Side-chain substitutions in a minibinder against immunity protein Imm1

The target is the immunity protein Imm1 from Actinomycetes, or possibly one domain of it. Its binding site is a surface of β-strands bearing aromatic and aliphatic side chains, bordered by loops rich in acidic residues.

Target sequence: MLMDETWTVEGRVGVLAPGDVVSVLRRRVDDDQRETWLTSSSGRSLAFVTNTERVMVMLLEGVGDPGEHAVDPEAEDPEEFGDGYALANGQDDEYPNGETVPFDSALMAVEHIVRTGSWPAETHWVSDR

Starting sequence of the 63-residue binder: QNRSKKNWTAEELEELIKEAEERYAKAMKIAKSGKVDPIVAQRELFRALGMYKAFVKLLKRLQ

Computed backbone of the complex, before any changes:
């Protein structure tokens, strides 16, 4: 790439530095803001939706893209639904445990994507396309 | 709205899937119109698609 991709967080002014990703996301969750969207200078977006213990992390190439999401091959009871994914519009989502990842793993994955543009090598993910 | 109901019948799931499909189609039409902020459109598509996928997976488990 000839130019670095930059990211912003909904509700915050300014470019989100990779080194600020973890603290910004933790603060939002501490304030019970469980649905967070990041957008990039190239038109990509990240959805970060948590029940405080686990996170649905989805990377989208543009409007209308079904995207890619992180999966957890080691999730206990991977087809069982976890709840508590409260969206900002009042909708409560549930996701299979295997379609989400532990909270700290999600933080590291989002930081890596903001820094490099790609999923970490150790992150399992699937295409929803 | 989603519920923490673990004993959905196949008929209930099929109805919820249909509703999610309609919501997604409406959101996609709005997204393609170019009349809303792209992130607003993408967020609505995410919300509708997430529900669709969850109910489809649950329906497959019942079959």
């Amino acid at each position: 790439m000839l130019m670095d991709e930059t990211w912003t967080v909904e509700g915050r002014v300014g470019v989100l530095a990779p080194g600020d990703v973890v603290s910004v996301l933790r603060r939002r969750v501490d304030d019970d803001q469980r649905e967070t969207w990041l957008t990039s200078s190239s038109g990509r977006s990240l959805a970060f939706v948590t029940n405080t213990e686990r996170v649905m992390v989805m990377l989208l190439e543009g409007v209308g893209d079904p995207g890619e999401h992180a999966v957890d091959p080691e999730a206990e009871d991977p087809e069982e639904f976890g709840d508590g994914y409260a969206l900002a519009n009042g909708q409560d989502d549930e996701y299979p445990n295997g379609e989400t990842v532990p909270f700290d793993s999600a933080l590291m994955a989002v930081e890596h994507i903001v820094r490099t543009g790609s999923w970490p090598a150790e992150t399992h993910w699937v295409s929803d396309r | 709205q989603n519920r923490s109901k673990k004993n959905w019948t196949a008929e209930e799931l099929e109805e919820l899937i249909k509703e999610a499909e309609e919501r997604y189609a409406k959101a996609m039409k709005i997204a393609k119109s170019g009349k809303v902020d792209p992130i607003v459109a993408q967020r609505e598509l995410f919300r509708a698609l997430g529900m669709y996928k969850a109910f489809v997976k649950l329906l497959k488990r019942l079959q």

The binder has two helices and meets the site mainly through the second. All structures and binding outcomes here are computed predictions, not measurements. Each variant is made from, and compared with, the best design so far, called the working design.

1. F46->M replaces a phenylalanine in the binder's second helix that rests against target W37, A47, V49, M56 and M58. The variant is predicted to bind far more weakly than the working design and is set aside. It has no reliable placement on the target. Methionine is also hydrophobic, but its flexible chain probably cannot cover this patch as a flat ring does.

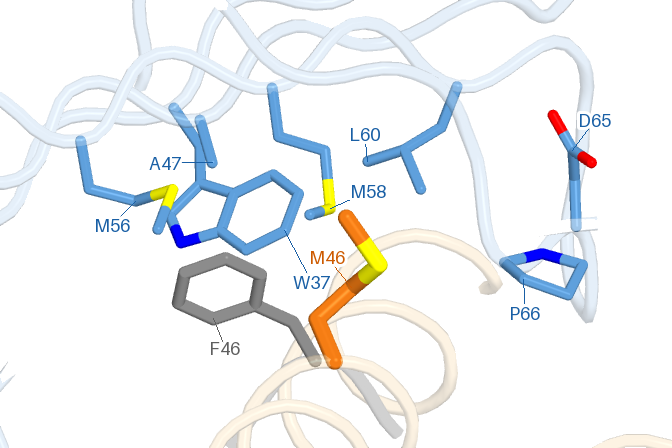
F46->M laid onto the earlier pose near target W37, A47, M56 and M58, with the old side chain gray, the new one orange and target residues blue. In every panel, a dashed line is a polar contact in that particular model; the text counts only contacts that most of the models share.

2. Q42->Y changes a glutamine that lies against target W37, L60 and V63 and hydrogen-bonds to the backbone of G64. The prediction makes this a heavy loser for binding, and glutamine stays. No dependable complex emerges. The rigid ring may be too bulky for the space beside the target loop.

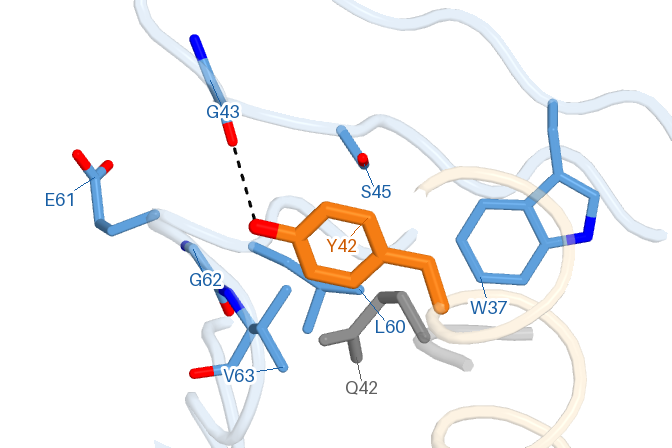
Q42->Y with target W37, L60, G62 and V63.

3. F46->Y adds a hydroxyl to the ring that sits among target W37, A47, V49, M56 and M58. With tyrosine in place, predicted binding falls steeply, so phenylalanine is retained. The binder's position becomes uncertain. A likely cause is the cost of fitting a polar group into a snug, nonpolar patch.

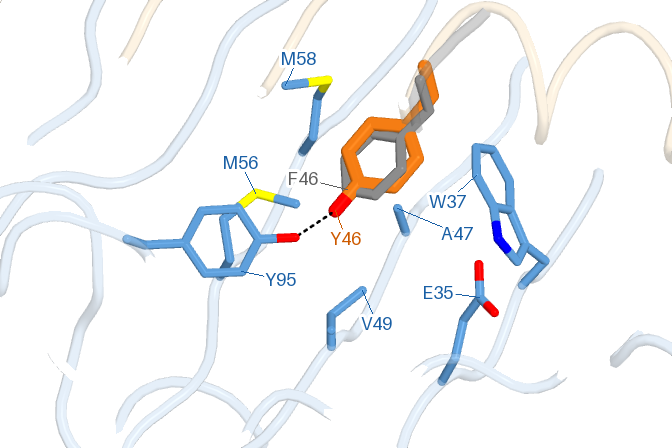
F46->Y with target W37, A47, V49, M56 and M58.

4. Y24->F removes the hydroxyl from a first-helix residue that has no stable contact with the target. This pushes predicted binding downward and is not kept. Phenylalanine makes no lasting contact either, so the interface does not explain the loss.

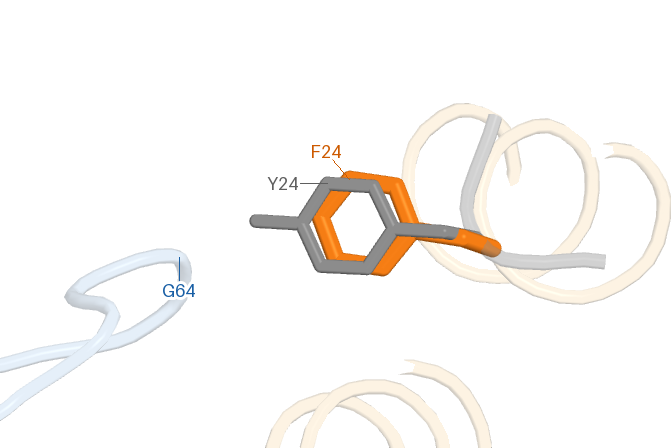
Y24->F with target G64.

5. Q1->S and R43->K are made together. The binder's terminal glutamine grazes target D92, while its arginine forms a salt bridge with target E10 and leans on W37. The variant is expected to bind more strongly and becomes the working design. Serine has no persistent partner, whereas lysine preserves both of arginine's interactions and also packs against E10. The slimmer cation may fit better here, but neither substitution can be credited alone.

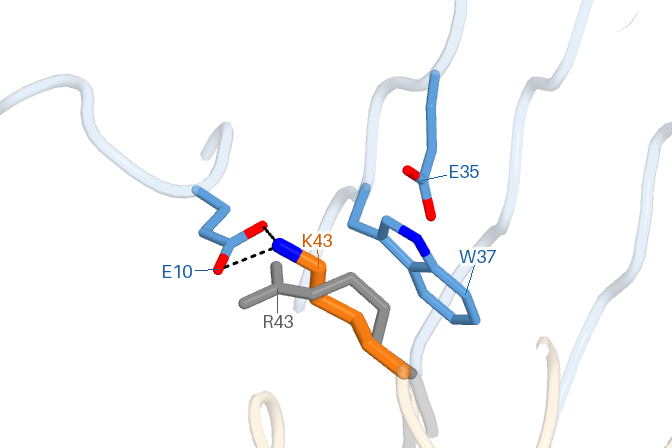
R43->K with target E10, E35 and W37.

6. R23->H and I39->T alter a first-helix arginine that hydrogen-bonds to target Q91 and a second-helix isoleucine that covers target W37 and T39. The pair is a major loser for computed binding and is dropped. No trustworthy bound arrangement is found. Smaller, more polar threonine may cover the tryptophan poorly, although the histidine could also contribute.

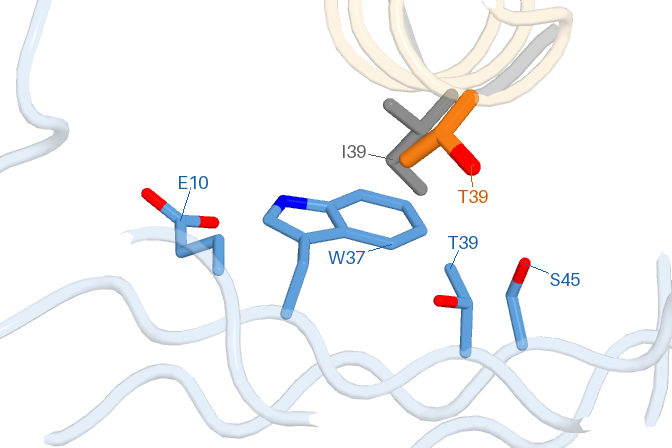
I39->T with target E10, W37, T39 and S45.

7. R47->L replaces an arginine that pairs with target E35, lies along L87 and N89, and has a backbone hydrogen bond with Q91. With leucine in place, modelled binding drops sharply, and arginine stays. The binder cannot be placed with confidence. Leucine presumably leaves the target's carboxylate and nearby amides without a polar partner.

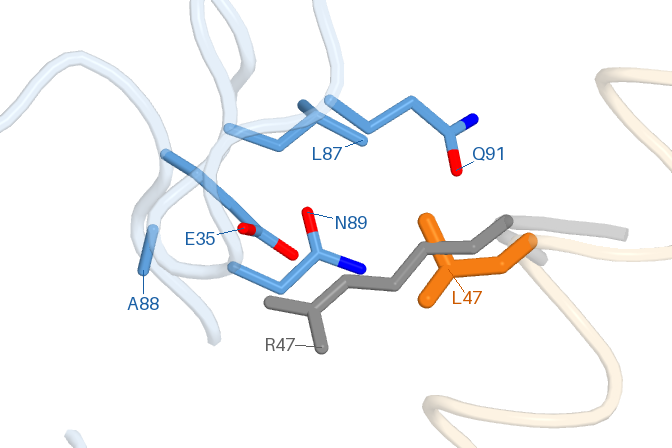
R47->L with target E35, L87, N89 and Q91.

8. L45->Y enlarges a residue that only brushes target V63 and G64. The substitution drives predicted binding far down and is not carried forward. Yet tyrosine hydrogen-bonds to the backbone of target G64 and lies against G64, D65 and P66, while binder L49, K53 and L58 gain contacts. These additions do not account for the loss, and they show that more contact need not mean a better design.

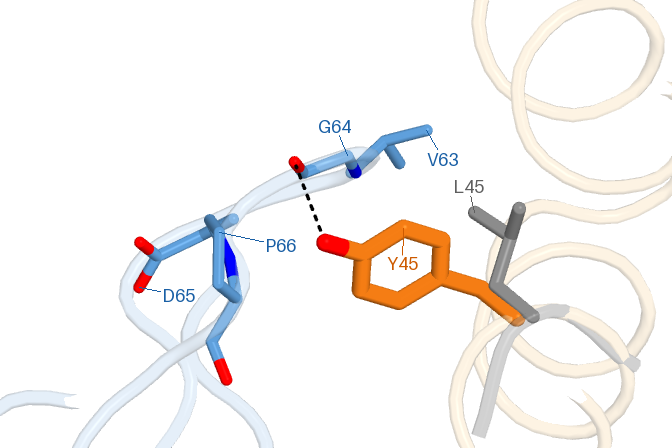
L45->Y with target V63, G64, D65 and P66.

9. K43->M removes the charge from the lysine that touches target W37 and forms a salt bridge with E10. Binding is predicted to be on par with the working design, which keeps its lysine. Methionine retains only the W37 contact, and binder Q42 loses touch with target L60. The salt bridge thus appears dispensable when a long side chain still covers the tryptophan.

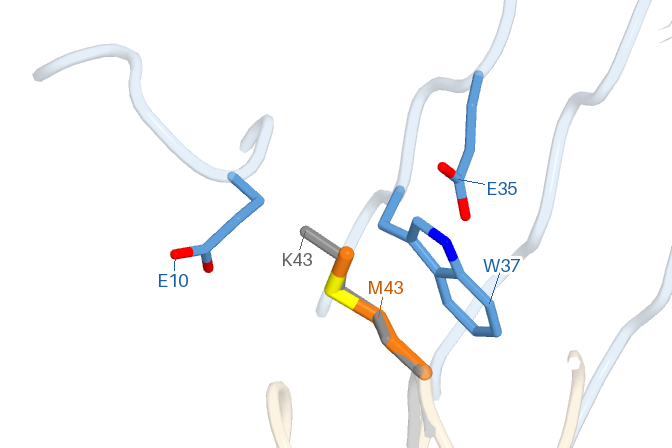
K43->M with target E10, E35 and W37.

10. K53->Y replaces a lysine that, in the working design, just reaches target D128. It ranks as a loser for predicted binding by a wide margin and is discarded. Tyrosine settles against target F81, Y95 and P96, and binder Q42 gains a hydrogen bond to the backbone of target G62. The new contacts leave the result unexplained, though losing a positive charge beside an acidic surface may matter.

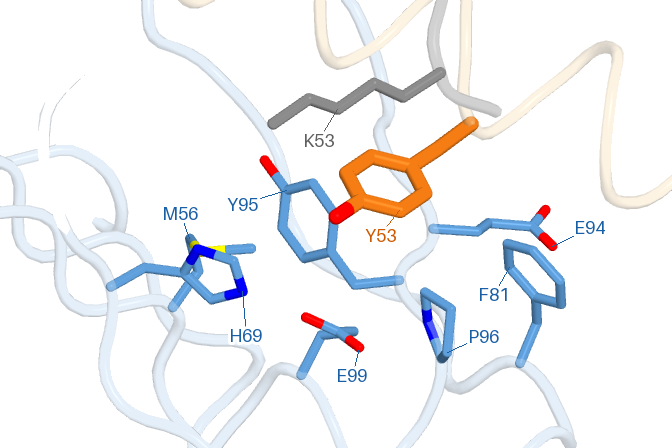
K53->Y with target F81, Y95, P96 and E99.

11. R47->D reverses the charge of the arginine that engages target E35, L87, N89 and Q91, and G50->M adds a side chain where glycine scarcely meets target D93. With both in place, computed binding falls, and neither is kept. Methionine reaches target M56, M58 and Y95, and binder L49, L58 and R61 gain contacts. However, aspartate sits close to the like charge of target E35, and binder K43 loses its packing against target E10. Repulsion plausibly outweighs the added packing, but the two substitutions are not tested separately.

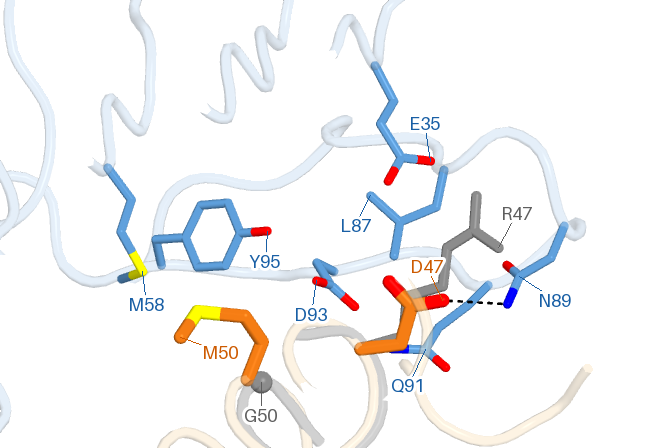
R47->D and G50->M with target E35, M58, N89, D93 and Y95.

12. R23->Q shortens the residue that hydrogen-bonds to target Q91. This moves predicted binding essentially nowhere, and the working design is unchanged. Glutamine finds no regular partner, so the hydrogen bond seems to contribute little. That casts suspicion on I39->T in variant 6 without proving it responsible.

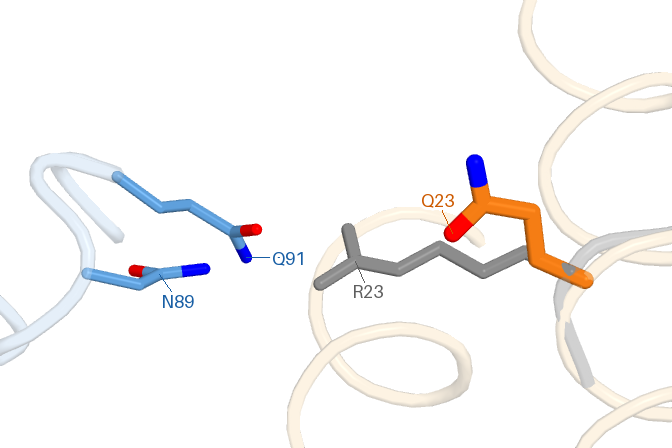
R23->Q with target N89 and Q91.

13. A54->I enlarges a second-helix alanine that touches target F81 in the starting design but has no consistent contact in the working design. The variant is predicted to bind more strongly and is carried forward. Isoleucine fits against target F81 and E94, while binder R61 gains contact with that same phenylalanine and a hydrogen bond to the backbone of target E79. The branched side chain probably fills a gap and seats this end of the helix against the loop.

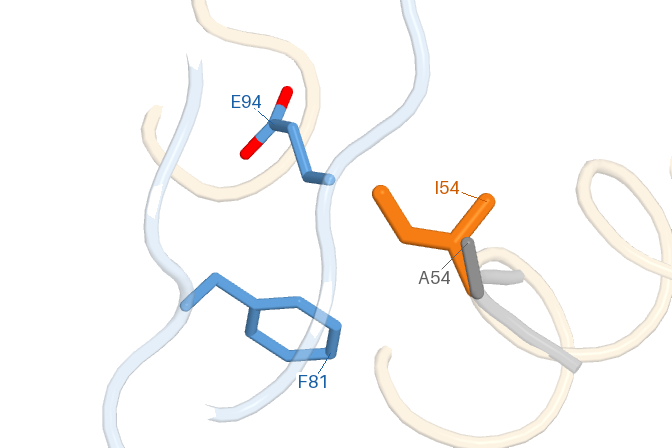
A54->I with target F81 and E94.

14. S4->W and A41->W introduce two large rings. The serine, in the binder's N-terminal loop, touches target F81 and makes side-chain and backbone hydrogen bonds with E94, while the alanine skims target V63. The pair is a severe loser for modelled binding and is set aside. Binder W4 lies against target Q91 and D92 and bonds to the D92 backbone, while binder W41 holds no contact. Losing the E94 bonds is a plausible cause, but either tryptophan could be at fault.

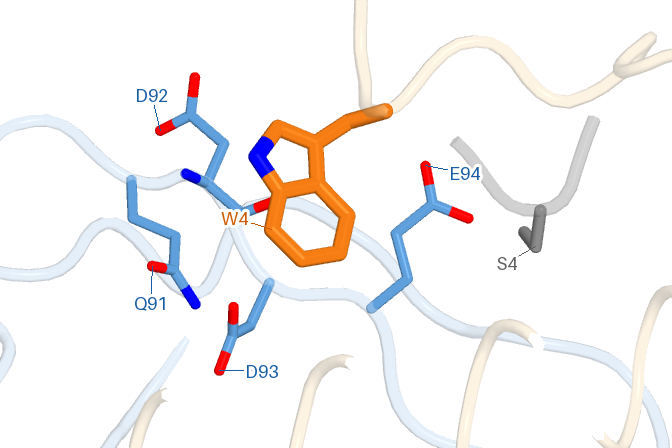
S4->W with target Q91, D92, D93 and E94, the old binder laid onto the new pose.

15. R3->F replaces a loop arginine that hydrogen-bonds to the backbone of target D92 and uses its own backbone to bond with E94. With phenylalanine in place, predicted binding rises, and this becomes the working design. Only the E94 bond remains, and binder Q42 loses contact with target L60. The contacts offer no explanation for the gain.

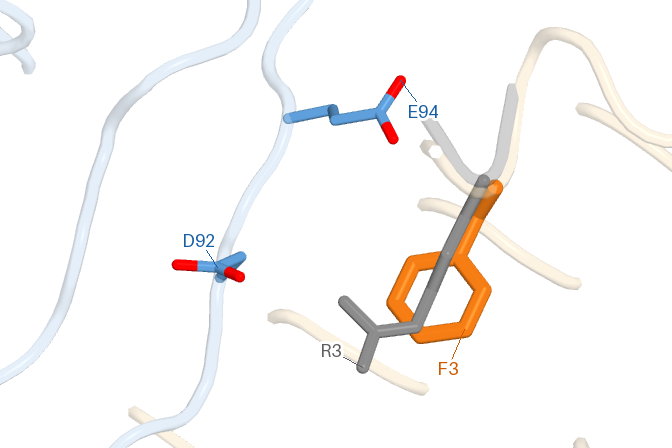
R3->F with target D92 and E94.

16. K43->Y and R47->L replace the two cations that pair with target E10 and E35 and lie against W37, L87 and N89. Together they push computed binding steeply downward, and both are rejected. The binder adopts a different pose, with tyrosine on target E94 and Y95 and leucine on target F81. The polar pairings may help hold the helix in register. Since R47->L is very damaging alone, the tyrosine's share is unknown.

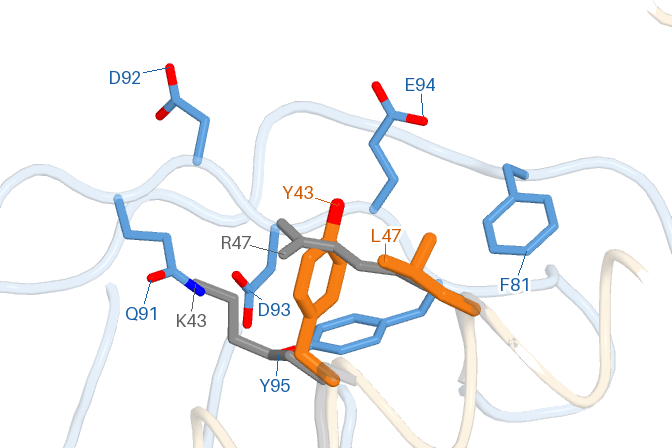
K43->Y and R47->L with target F81, E94 and Y95, the old binder laid onto the new pose.

17. Q42->T and R47->H alter the glutamine that meets target W37 and the G64 backbone, and the arginine that engages target E35, L87, N89 and Q91. Binding is expected to match that of the working design, which stays as it is. Threonine keeps the W37 contact but lacks the hydrogen bond. Histidine keeps all of arginine's partners and hydrogen-bonds to E35 and N89. Unlike leucine or aspartate, it appears able to satisfy this polar site, although the two substitutions could be offsetting each other.

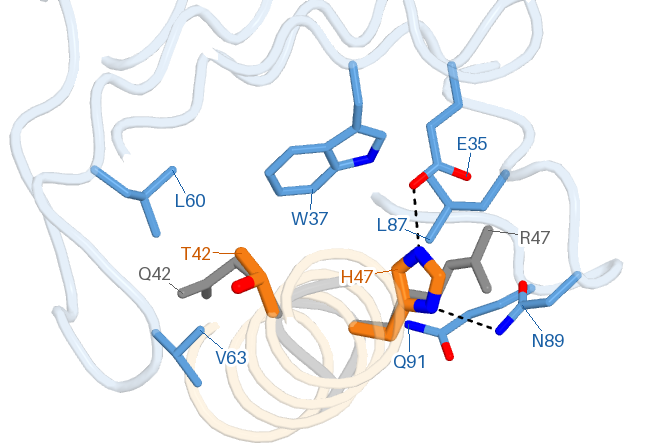
Q42->T and R47->H with target E35, W37, L87, N89 and Q91.

The best design is variant 15, which carries Q1->S, R3->F, R43->K and A54->I and is predicted to bind far more strongly than the starting design.

Final sequence: SNFSKKNWTAEELEELIKEAEERYAKAMKIAKSGKVDPIVAQKELFRALGMYKIFVKLLKRLQ

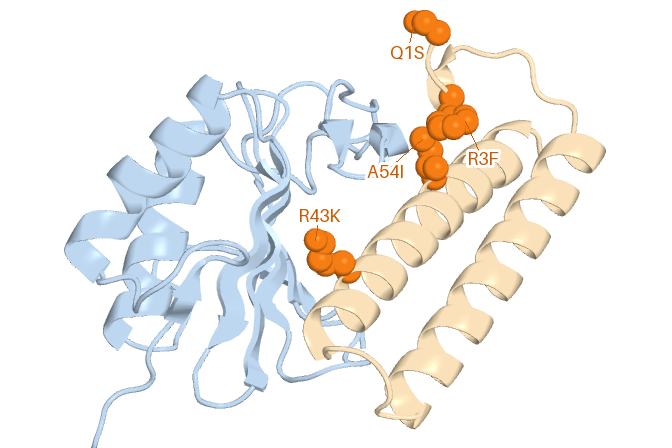
The final complex, with the target pale blue, the binder pale orange and side chains that differ from the start as orange spheres.

The predictions favor a helix with a nonpolar center and polar partners for the acidic residues around it. Binder position 46 is best as phenylalanine on the patch around target W37, M56 and M58. Beside it, the target's tryptophan is well served by a long side chain such as lysine or methionine at 43, a modest one such as glutamine or perhaps threonine at 42, and probably isoleucine at 39. Binder position 47 calls for a hydrogen-bond donor to target E35, either arginine or apparently histidine, and position 54 prefers isoleucine to alanine against target F81. In the binder's N-terminal loop, the favored design keeps S4 bonded to target E94 and has phenylalanine at 3, for reasons the contacts leave open.

The predictions disfavor methionine or tyrosine at binder position 46, tyrosine at 42, 45 or 53, phenylalanine at 24, leucine and probably aspartate at 47, and paired tryptophans at 4 and 41.